The target is the HTH arsR-type domain-containing protein from Actinomycetes.

Target sequence: MAAAFKALSDPVRVRLLSLIASHPGGEAYVNTLSSAFDLTGPTISHHLRVLRNAGLIDCERRGTWVFYWVIPSALERLSAVLNVPAKTVP

Starting design, a 67-residue minibinder: SEEKRRIIREFLEEMEERYPSPEERARHAGLIELAVEAMEEMSSEADIRLYKQGMKDLLAYIDRLAQ

Co-folded model of the target and the binder:
Amino acid sequence: MAAAFKALSDPVRVRLLSLIASHPGGEAYVNTLSSAFDLTGPTISHHLRVLRNAGLIDCERRGTWVFYWVIPSALERLSAVLNVPAKTVP
Amino acid sequence: SEEKRRIIREFLEEMEERYPSPEERARHAGLIELAVEAMEEMSSEADIRLYKQGMKDLLAYIDRLAQ
Repeated sequence: MAAAFKALSDPVRVRLLSLIASHPGGEAYVNTLSSAFDLTGPTISHHLRVLRNAGLIDCERRGTWVFYWVIPSALERLSAVLNVPAKTVP
Repeated sequence: SEEKRRIIREFLEEMEERYPSPEERARHAGLIELAVEAMEEMSSEADIRLYKQGMKDLLAYIDRLAQ
């Protein structure tokens, strides 16, 4: 859960996540995602890896392309958990 | 900065419009608070605007999942 909060504290990553979520069919090609930003391919791949490691998205290679999709249960759990106060507030 | 405060204020006003009932606002309160905290930490107006738009779209997506 902490990784998900950190992943969503970056403007590029939040926008990436929303683009994947809104893409027709719920999946997006990496090239479509890269074209939406004025950023290099490796930079976009880094952000996608952070989102995937946080458990918010997954991916699959299909031929020469990589497709990304949002894990809906992860977003549902994040939304539900965020309405409960954190007990470990310093 | 005044521009950051204006963008955050607009975000909060848009959230009150989108979620007029206390129950709807409570469901999203955590993500809205996360968004305000994140925008407060940013220094670039472009980053803040990008983040605001992305968070609005994410909340809309979460609403569609609940339907």

Everything said here about structure and binding comes from computational prediction, not from measurement.

## Candidate 1: Asp47 to Leu

The first mutation falls in the binder's helix 3, where Asp47 sits against the target's Pro11. Leu is slightly larger and greasy, and it carries no charge. This candidate is predicted to bind far more weakly than the starting design, which stays the current lead. The model finds no dependable placement for the binder, so there are no new contacts to read. One cautious inference is that this spot favors a charged side chain over a greasy one.

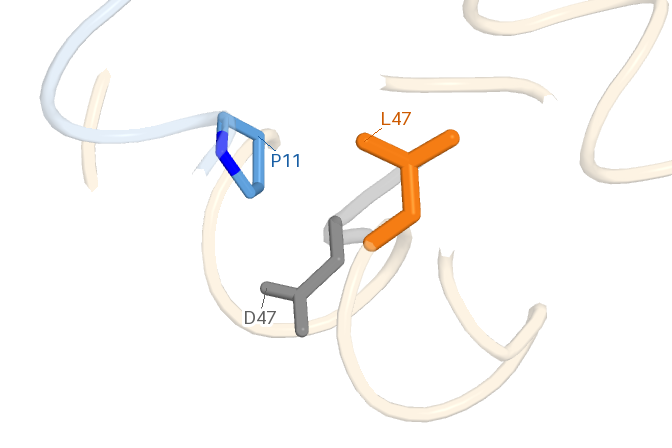
Asp47 to Leu near the target's Pro11, with the old side chain in gray, the new one in orange and the target in blue. Only one of the repeated predictions is pictured each time, with dashes for its possible hydrogen bonds; a bond that most other predictions lack is treated as absent in the text.

## Candidate 2: Leu34 to Met, Asp47 to Leu

Asp47 to Leu returns, joined by a mutation in helix 2. There, Leu34 packs against the target's Leu8, and Met would keep the position greasy but make it more flexible. Again the prediction is for far weaker binding, and the starting design remains the lead. The pose is too uncertain to show what Met34 does. Since Asp47 to Leu alone gives a similar result, this candidate says little about Met.

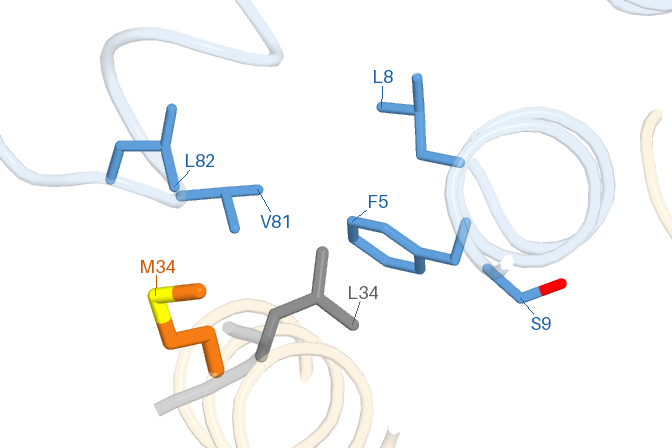
Leu34 to Met, with the target's Phe5, Leu8, Ser9, Val81 and Leu82.

## Candidate 3: Arg27 to Phe, Met42 to Glu, Leu50 to Phe, Leu65 to Asn

Four contact positions change together. Arg27, in helix 2, makes a hydrogen bond from its backbone to the target's Asn83. Met42, in a loop, rests on Pro11; Leu50, in helix 3, covers Pro11 and Arg15; and Leu65, further along that helix, meets Pro72. The combination is predicted to bind far more weakly, so the lead is unchanged. No trustworthy interface emerges. Glu42 and Asn65 both put polar groups where greasy ones were, a plausible cost, but the four effects cannot be separated.

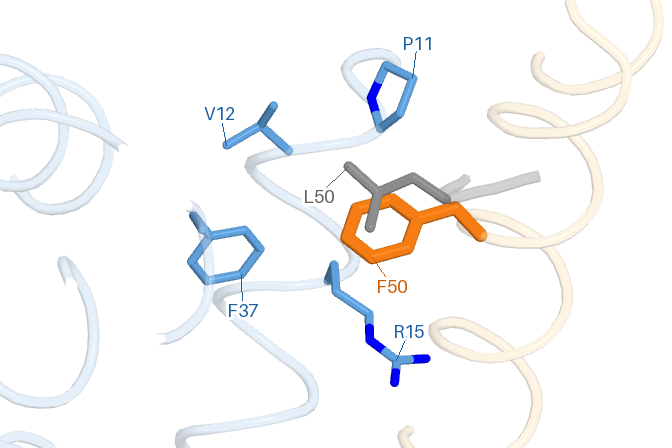
Leu50 to Phe, with the target's Pro11, Val12, Arg15 and Phe37.

## Candidate 4: Met42 to Ile, Leu58 to Thr, Leu65 to Val

Met42 and Leu65 change again, this time to other greasy residues. The third mutation is at Leu58, in the middle of helix 3, which packs against the target's Leu8, Leu17 and Leu75. The candidate is predicted to bind far more weakly and is not carried forward. With no reliable pose, the contacts cannot explain why. Thr58 is smaller and more polar than Leu, so it may fill this greasy pocket poorly.

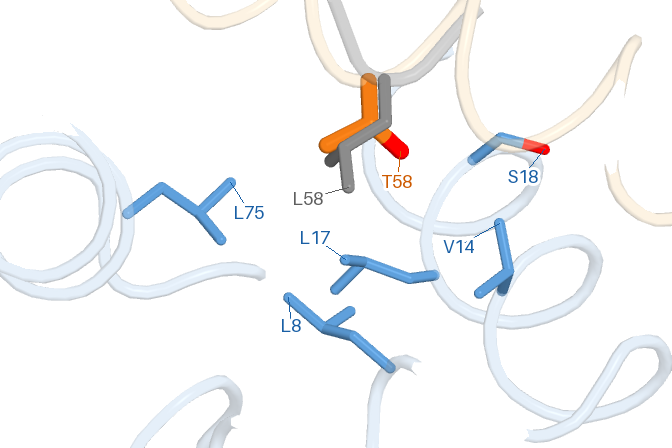
Leu58 to Thr, with the target's Leu8, Val14, Leu17, Ser18 and Leu75.

## Candidate 5: Leu31 to Ile, Leu58 to Asp, Leu65 to Phe

Leu31, in helix 2, lies against the target's Leu78 and Leu82, and Ile is a close relative. Leu58 now becomes Asp, while Leu65, beside Pro72, becomes the larger Phe. Binding is predicted to be far weaker, and the starting design is still the lead. Once more the model cannot place the binder with confidence. A negative charge among leucines is the likeliest problem, though the other two mutations may contribute.

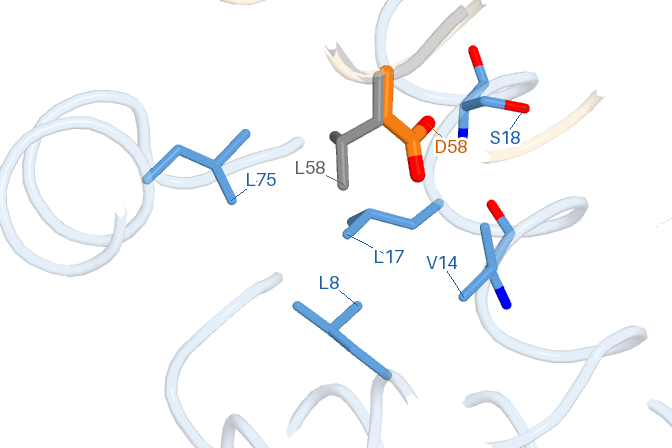
Leu58 to Asp, laid onto the earlier design's pose, with the target's Leu8, Val14, Leu17, Ser18 and Leu75.

## Candidate 6: Leu34 to Phe

Here Leu34, which touches Leu8, changes alone, to a larger aromatic residue. This candidate is predicted to bind more tightly than the starting design and becomes the current lead. Phe34 keeps Leu8 and adds the target's Phe5, while the binder's Leu50 gains contact with Val12. The bigger greasy surface probably suits this part of the target.

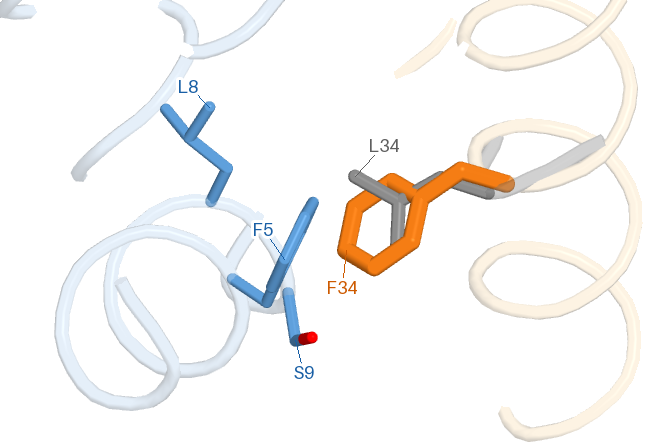
Leu34 to Phe, with the target's Phe5, Leu8 and Ser9.

## Candidate 7: Arg27 to Tyr

Arg27 holds Asn83 through its backbone, a bond that a new side chain need not break. The mutation to Tyr is nevertheless predicted to bind more weakly, so Phe34 alone remains the lead's only change. The backbone hydrogen bond is still there, which means the listed contacts do not explain the loss. The missing positive charge may matter.

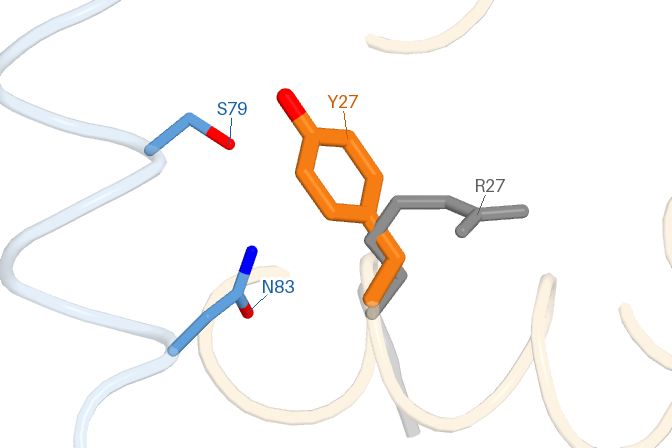
Arg27 to Tyr, with the target's Ser79 and Asn83.

## Candidate 8: Met55 to Gln

Met55, in helix 3, packs against the target's Val14. Gln is similar in length but polar. The prediction is far weaker binding, and the lead stands. The pose is lost, so no replacement contact can be described. Placing a polar group beside a greasy valine is a reasonable suspect.

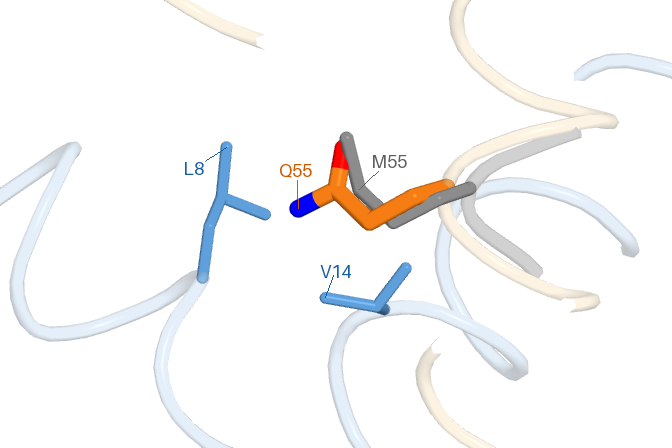
Met55 to Gln, with the target's Leu8 and Val14.

## Candidate 9: Phe34 to Tyr

Phe34, which touches Phe5 and Leu8, becomes Tyr, in effect gaining a hydroxyl group. This candidate is predicted to bind more weakly, and Phe34 stays. Tyr34 keeps both contacts and even adds side-chain hydrogen bonds to the backbone of Phe5 and Ser9. Elsewhere, however, the backbone hydrogen bonds from the binder's Ala29 and Gly30 to Asn83 disappear. The new polar bonds apparently do not repay that loss.

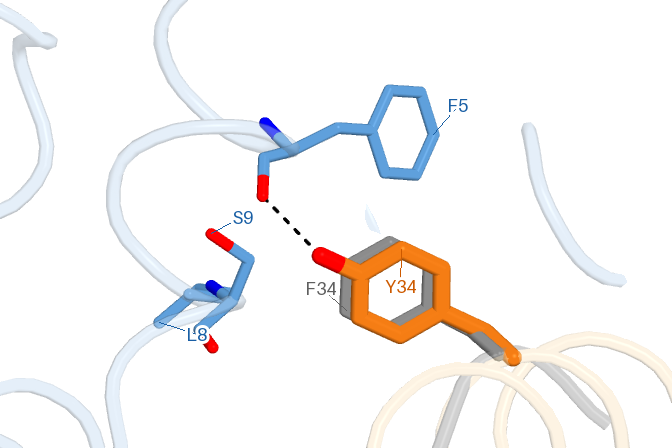
Phe34 to Tyr, with the target's Phe5, Leu8 and Ser9.

## Candidate 10: Glu33 to Arg, Ile62 to Leu

Glu33, in helix 2, has no steady contact with the target. Ile62, in helix 3, packs against Leu75 and Ser79. Together, the mutations are predicted to bind more tightly, and both enter the current lead. Arg33 forms a side-chain hydrogen bond to the backbone of Leu82, while Leu62 keeps Leu75 but not Ser79. The longer, charged Arg may be what helps, but the pair is never split.

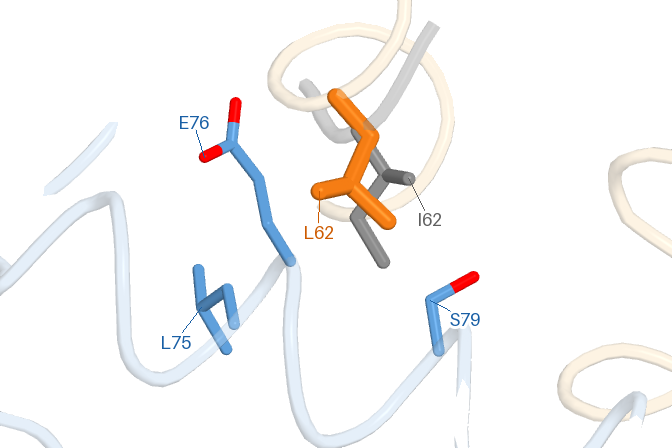
Ile62 to Leu, with the target's Leu75, Glu76 and Ser79.

## Candidate 11: Ala26 to Pro, Leu31 to Lys, Leu62 to Gln

Ala26, in helix 2, only grazes Asn83. Leu31 packs against Leu82, and Leu62 against Leu75. This trio is predicted to bind far more weakly, leaving the lead as it was. Pro26 still grazes Asn83, Lys31 reaches both Ser79 and Leu82, and Gln62 keeps Leu75 while bonding to Ser79. The binder's Leu65 loses Glu76. Extra hydrogen bonds may not make up for two lost greasy side chains, though Pro26 could also be to blame.

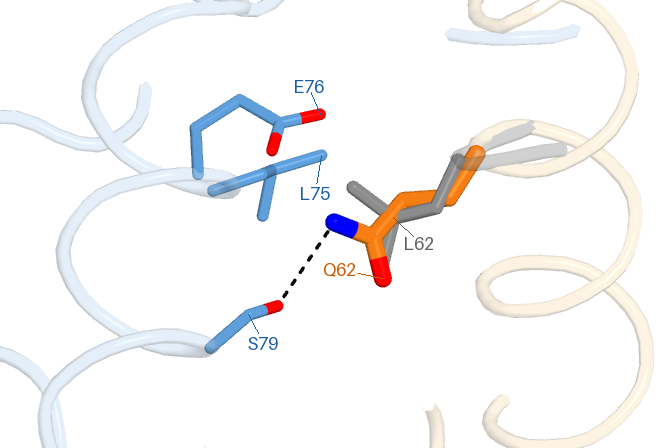
Leu62 to Gln, with the target's Leu75, Glu76 and Ser79.

## Candidate 12: Ala38 to Gln, Glu41 to Ala, Lys52 to Ala

None of these three residues has a steady contact with the target. Ala38 and Glu41 are in helix 2, Lys52 in helix 3. The candidate is predicted to bind more tightly, and all three mutations are carried forward. Gln38 now packs against Ser9, while Ala41 and Ala52 remain clear of the target. The longer Gln probably helps by reaching a polar neighbor, but the share of each mutation is unknown.

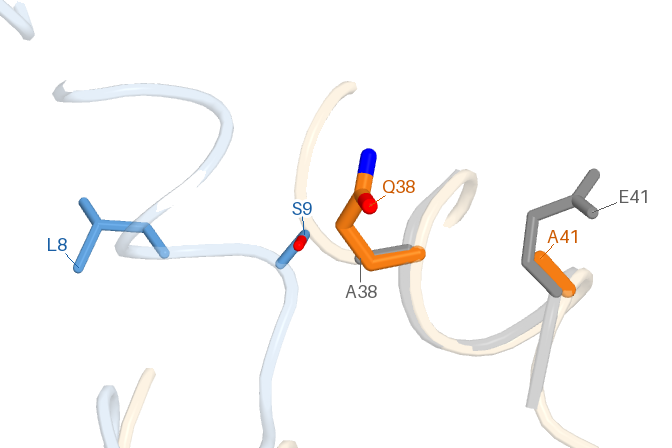
Ala38 to Gln and Glu41 to Ala, with the target's Leu8 and Ser9.

## Candidate 13: Ala35 to Gly

Ala35, in helix 2, has no steady target contact, and Gly removes its small side chain. Binding is predicted to be about the same, so the lead keeps Ala35. Gly35 makes no contact either, although Leu50 picks up the target's Phe37. A side chain that does not meet the target has little to lose there.

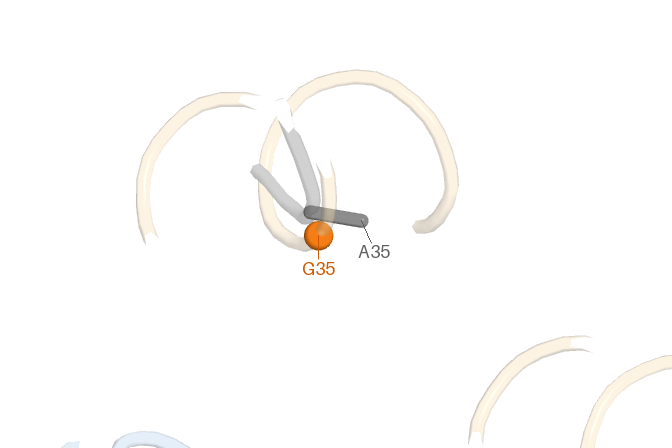
Ala35 to Gly, where no target residue is close enough to be drawn.

## Candidate 14: Gly30 to Ala, Met55 to Val

Gly30, in helix 2, gives a backbone hydrogen bond to Asn83, and Met55 packs against Val14. The pair is predicted to bind far more weakly and is set aside. Ala30 loses the bond and only brushes Leu78 and Ser79. Val55 has just a light touch on Val14, and Phe34 loses Leu82. Added bulk at position 30 and a shorter side chain at 55 could both hurt.

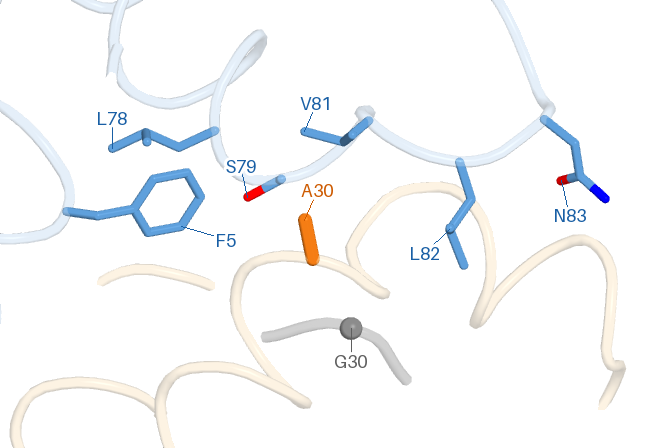
Gly30 to Ala, with the target's Phe5, Leu78, Ser79, Val81, Leu82 and Asn83.

## Candidate 15: Ala26 to Gln, Met55 to Leu, Leu62 to Thr

The three old residues lightly touch Asn83, pack against Val14 and pack against Leu75, in that order. The new combination is predicted to bind far more weakly, and the lead does not change. Yet Gln26 gains a backbone hydrogen bond to Asn83, Leu55 keeps Val14, and Thr62 keeps Leu75. The only listed loss is Leu65's contact with Glu76, which hardly accounts for so large a drop.

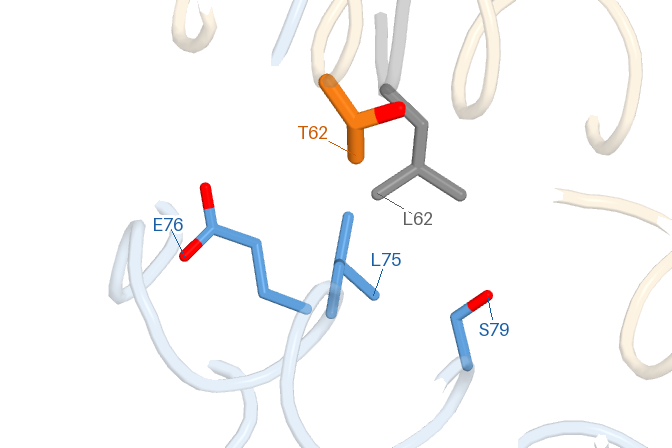
Leu62 to Thr, with the target's Leu75, Glu76 and Ser79.

## Candidate 16: Phe34 to Trp, Tyr51 to Leu

Phe34 now covers Phe5, Leu8 and Leu82. Tyr51, in helix 3, packs against Ser9, Asp10, Pro11 and Val14, and its side chain hydrogen-bonds to the backbone of Leu8. This candidate is predicted to bind more weakly, so both residues stay. Trp34 holds all three of its contacts. Leu51 keeps only Pro11 and Val14; Gln38 also loses Ser9, and Leu50 loses Val12. Leu cannot replace Tyr's hydrogen bond, a likely part of the cost.

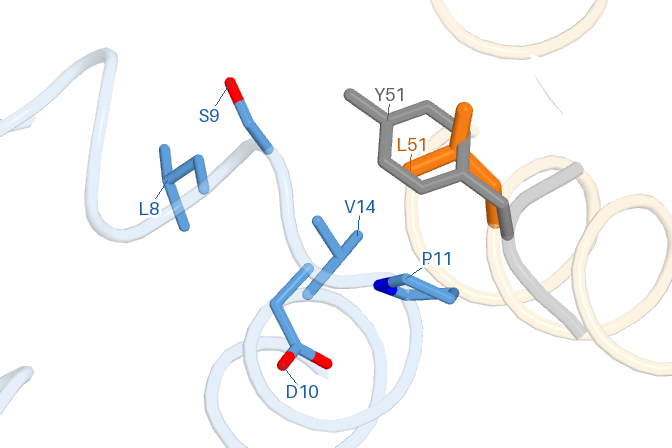
Tyr51 to Leu, with the target's Leu8, Ser9, Asp10, Pro11 and Val14.

## Candidate 17: Phe11 to Trp, Leu31 to Met, Glu37 to Arg, Ala41 to Arg

Only Leu31 touches the target here, packing against Leu82. Phe11 is in helix 1, and Glu37 and Ala41 are in helix 2, all without steady contacts. The set is predicted to bind more tightly and becomes the lead. Met31 keeps Leu82 and adds Ser79, perhaps because it is longer and more flexible. The other three still make no steady contact, so their contributions stay open.

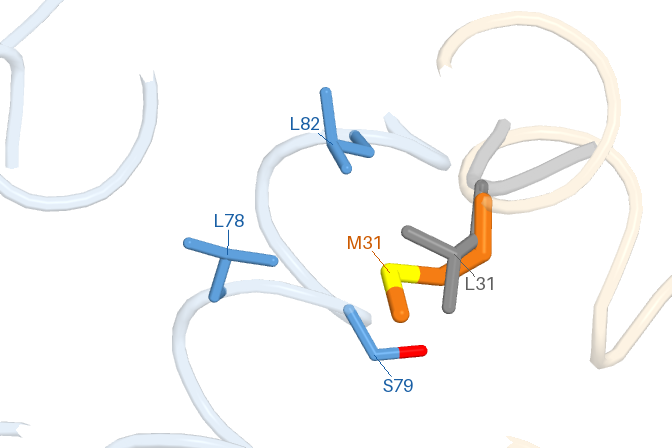
Leu31 to Met, with the target's Leu78, Ser79 and Leu82.

## Candidate 18: Gly30 to Leu

Gly30 again, with its backbone hydrogen bond to Asn83, changes alone to a large greasy residue. It is predicted to bind far more weakly, and Gly30 stays. Leu30 packs against Leu82 but the bond to Asn83 is gone. Leu62 gains Ser79, while Met31 loses Ser79, Phe34 loses Leu82 and Leu58 loses Ser18. The bulky side chain probably gets in the way of its neighbors.

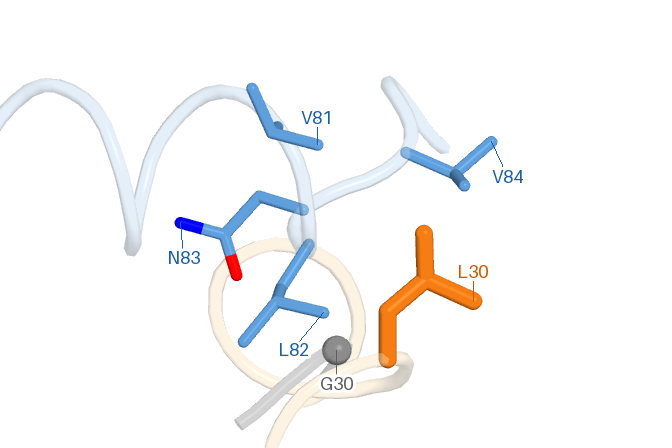
Gly30 to Leu, with the target's Val81, Leu82, Asn83 and Val84.

## The overall best

The lead from candidate 17 finishes as the best design, and is predicted to bind far more tightly than the starting one.

Final design: SEEKRRIIREWLEEMEERYPSPEERARHAGMIRFAVRQMERMSSEADIRLYAQGMKDLLAYLDRLAQ

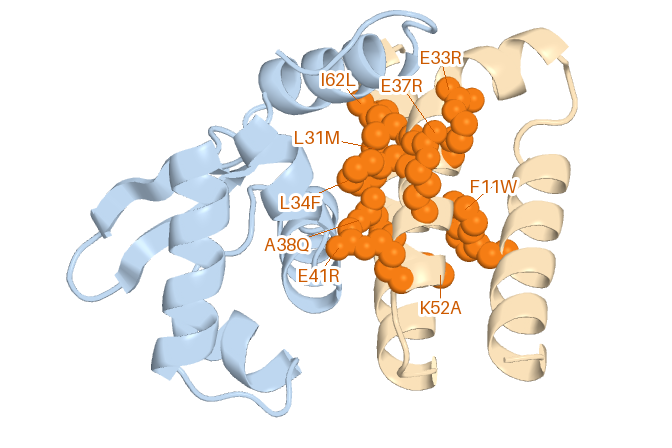
The whole final complex, with the target in pale blue, the binder in pale orange and the side chains that differ from the start as orange spheres.

## What this target wants from a binder

The predictions favor a binder whose helices 2 and 3 cover a mostly greasy surface. In helix 2, position 34 is the clearest lesson: Phe is favored over Leu and Tyr, against the target's Phe5 and Leu8. Position 30 should stay Gly, since Leu alone, and Ala in company, cost both the bond to Asn83 and much of the predicted binding. Arg27 is better kept than changed to Tyr. Met31 appears in the best design, but its benefit is not isolated.

In helix 3, Met55 should not become Gln, and neither Val nor Leu did well there in combinations. Asp47 is better left charged than made Leu. Greasy residues look sensible at 58, 62 and 65, although every failure there involved several mutations. Tyr51 bonds to the backbone of Leu8 and is probably worth keeping. Asp57, in a salt bridge with the target's Arg15, and Tyr61, against Ala21, Val70 and Leu75, were never varied, so their importance is only suggested by their contacts.

At the edges, Arg33 and Gln38 came in with favorable sets, but Arg33's hydrogen bond is not among the final design's contacts. The main things to avoid are bulk at Gly30 and polar groups set against the greasy patch, even when they offer new hydrogen bonds.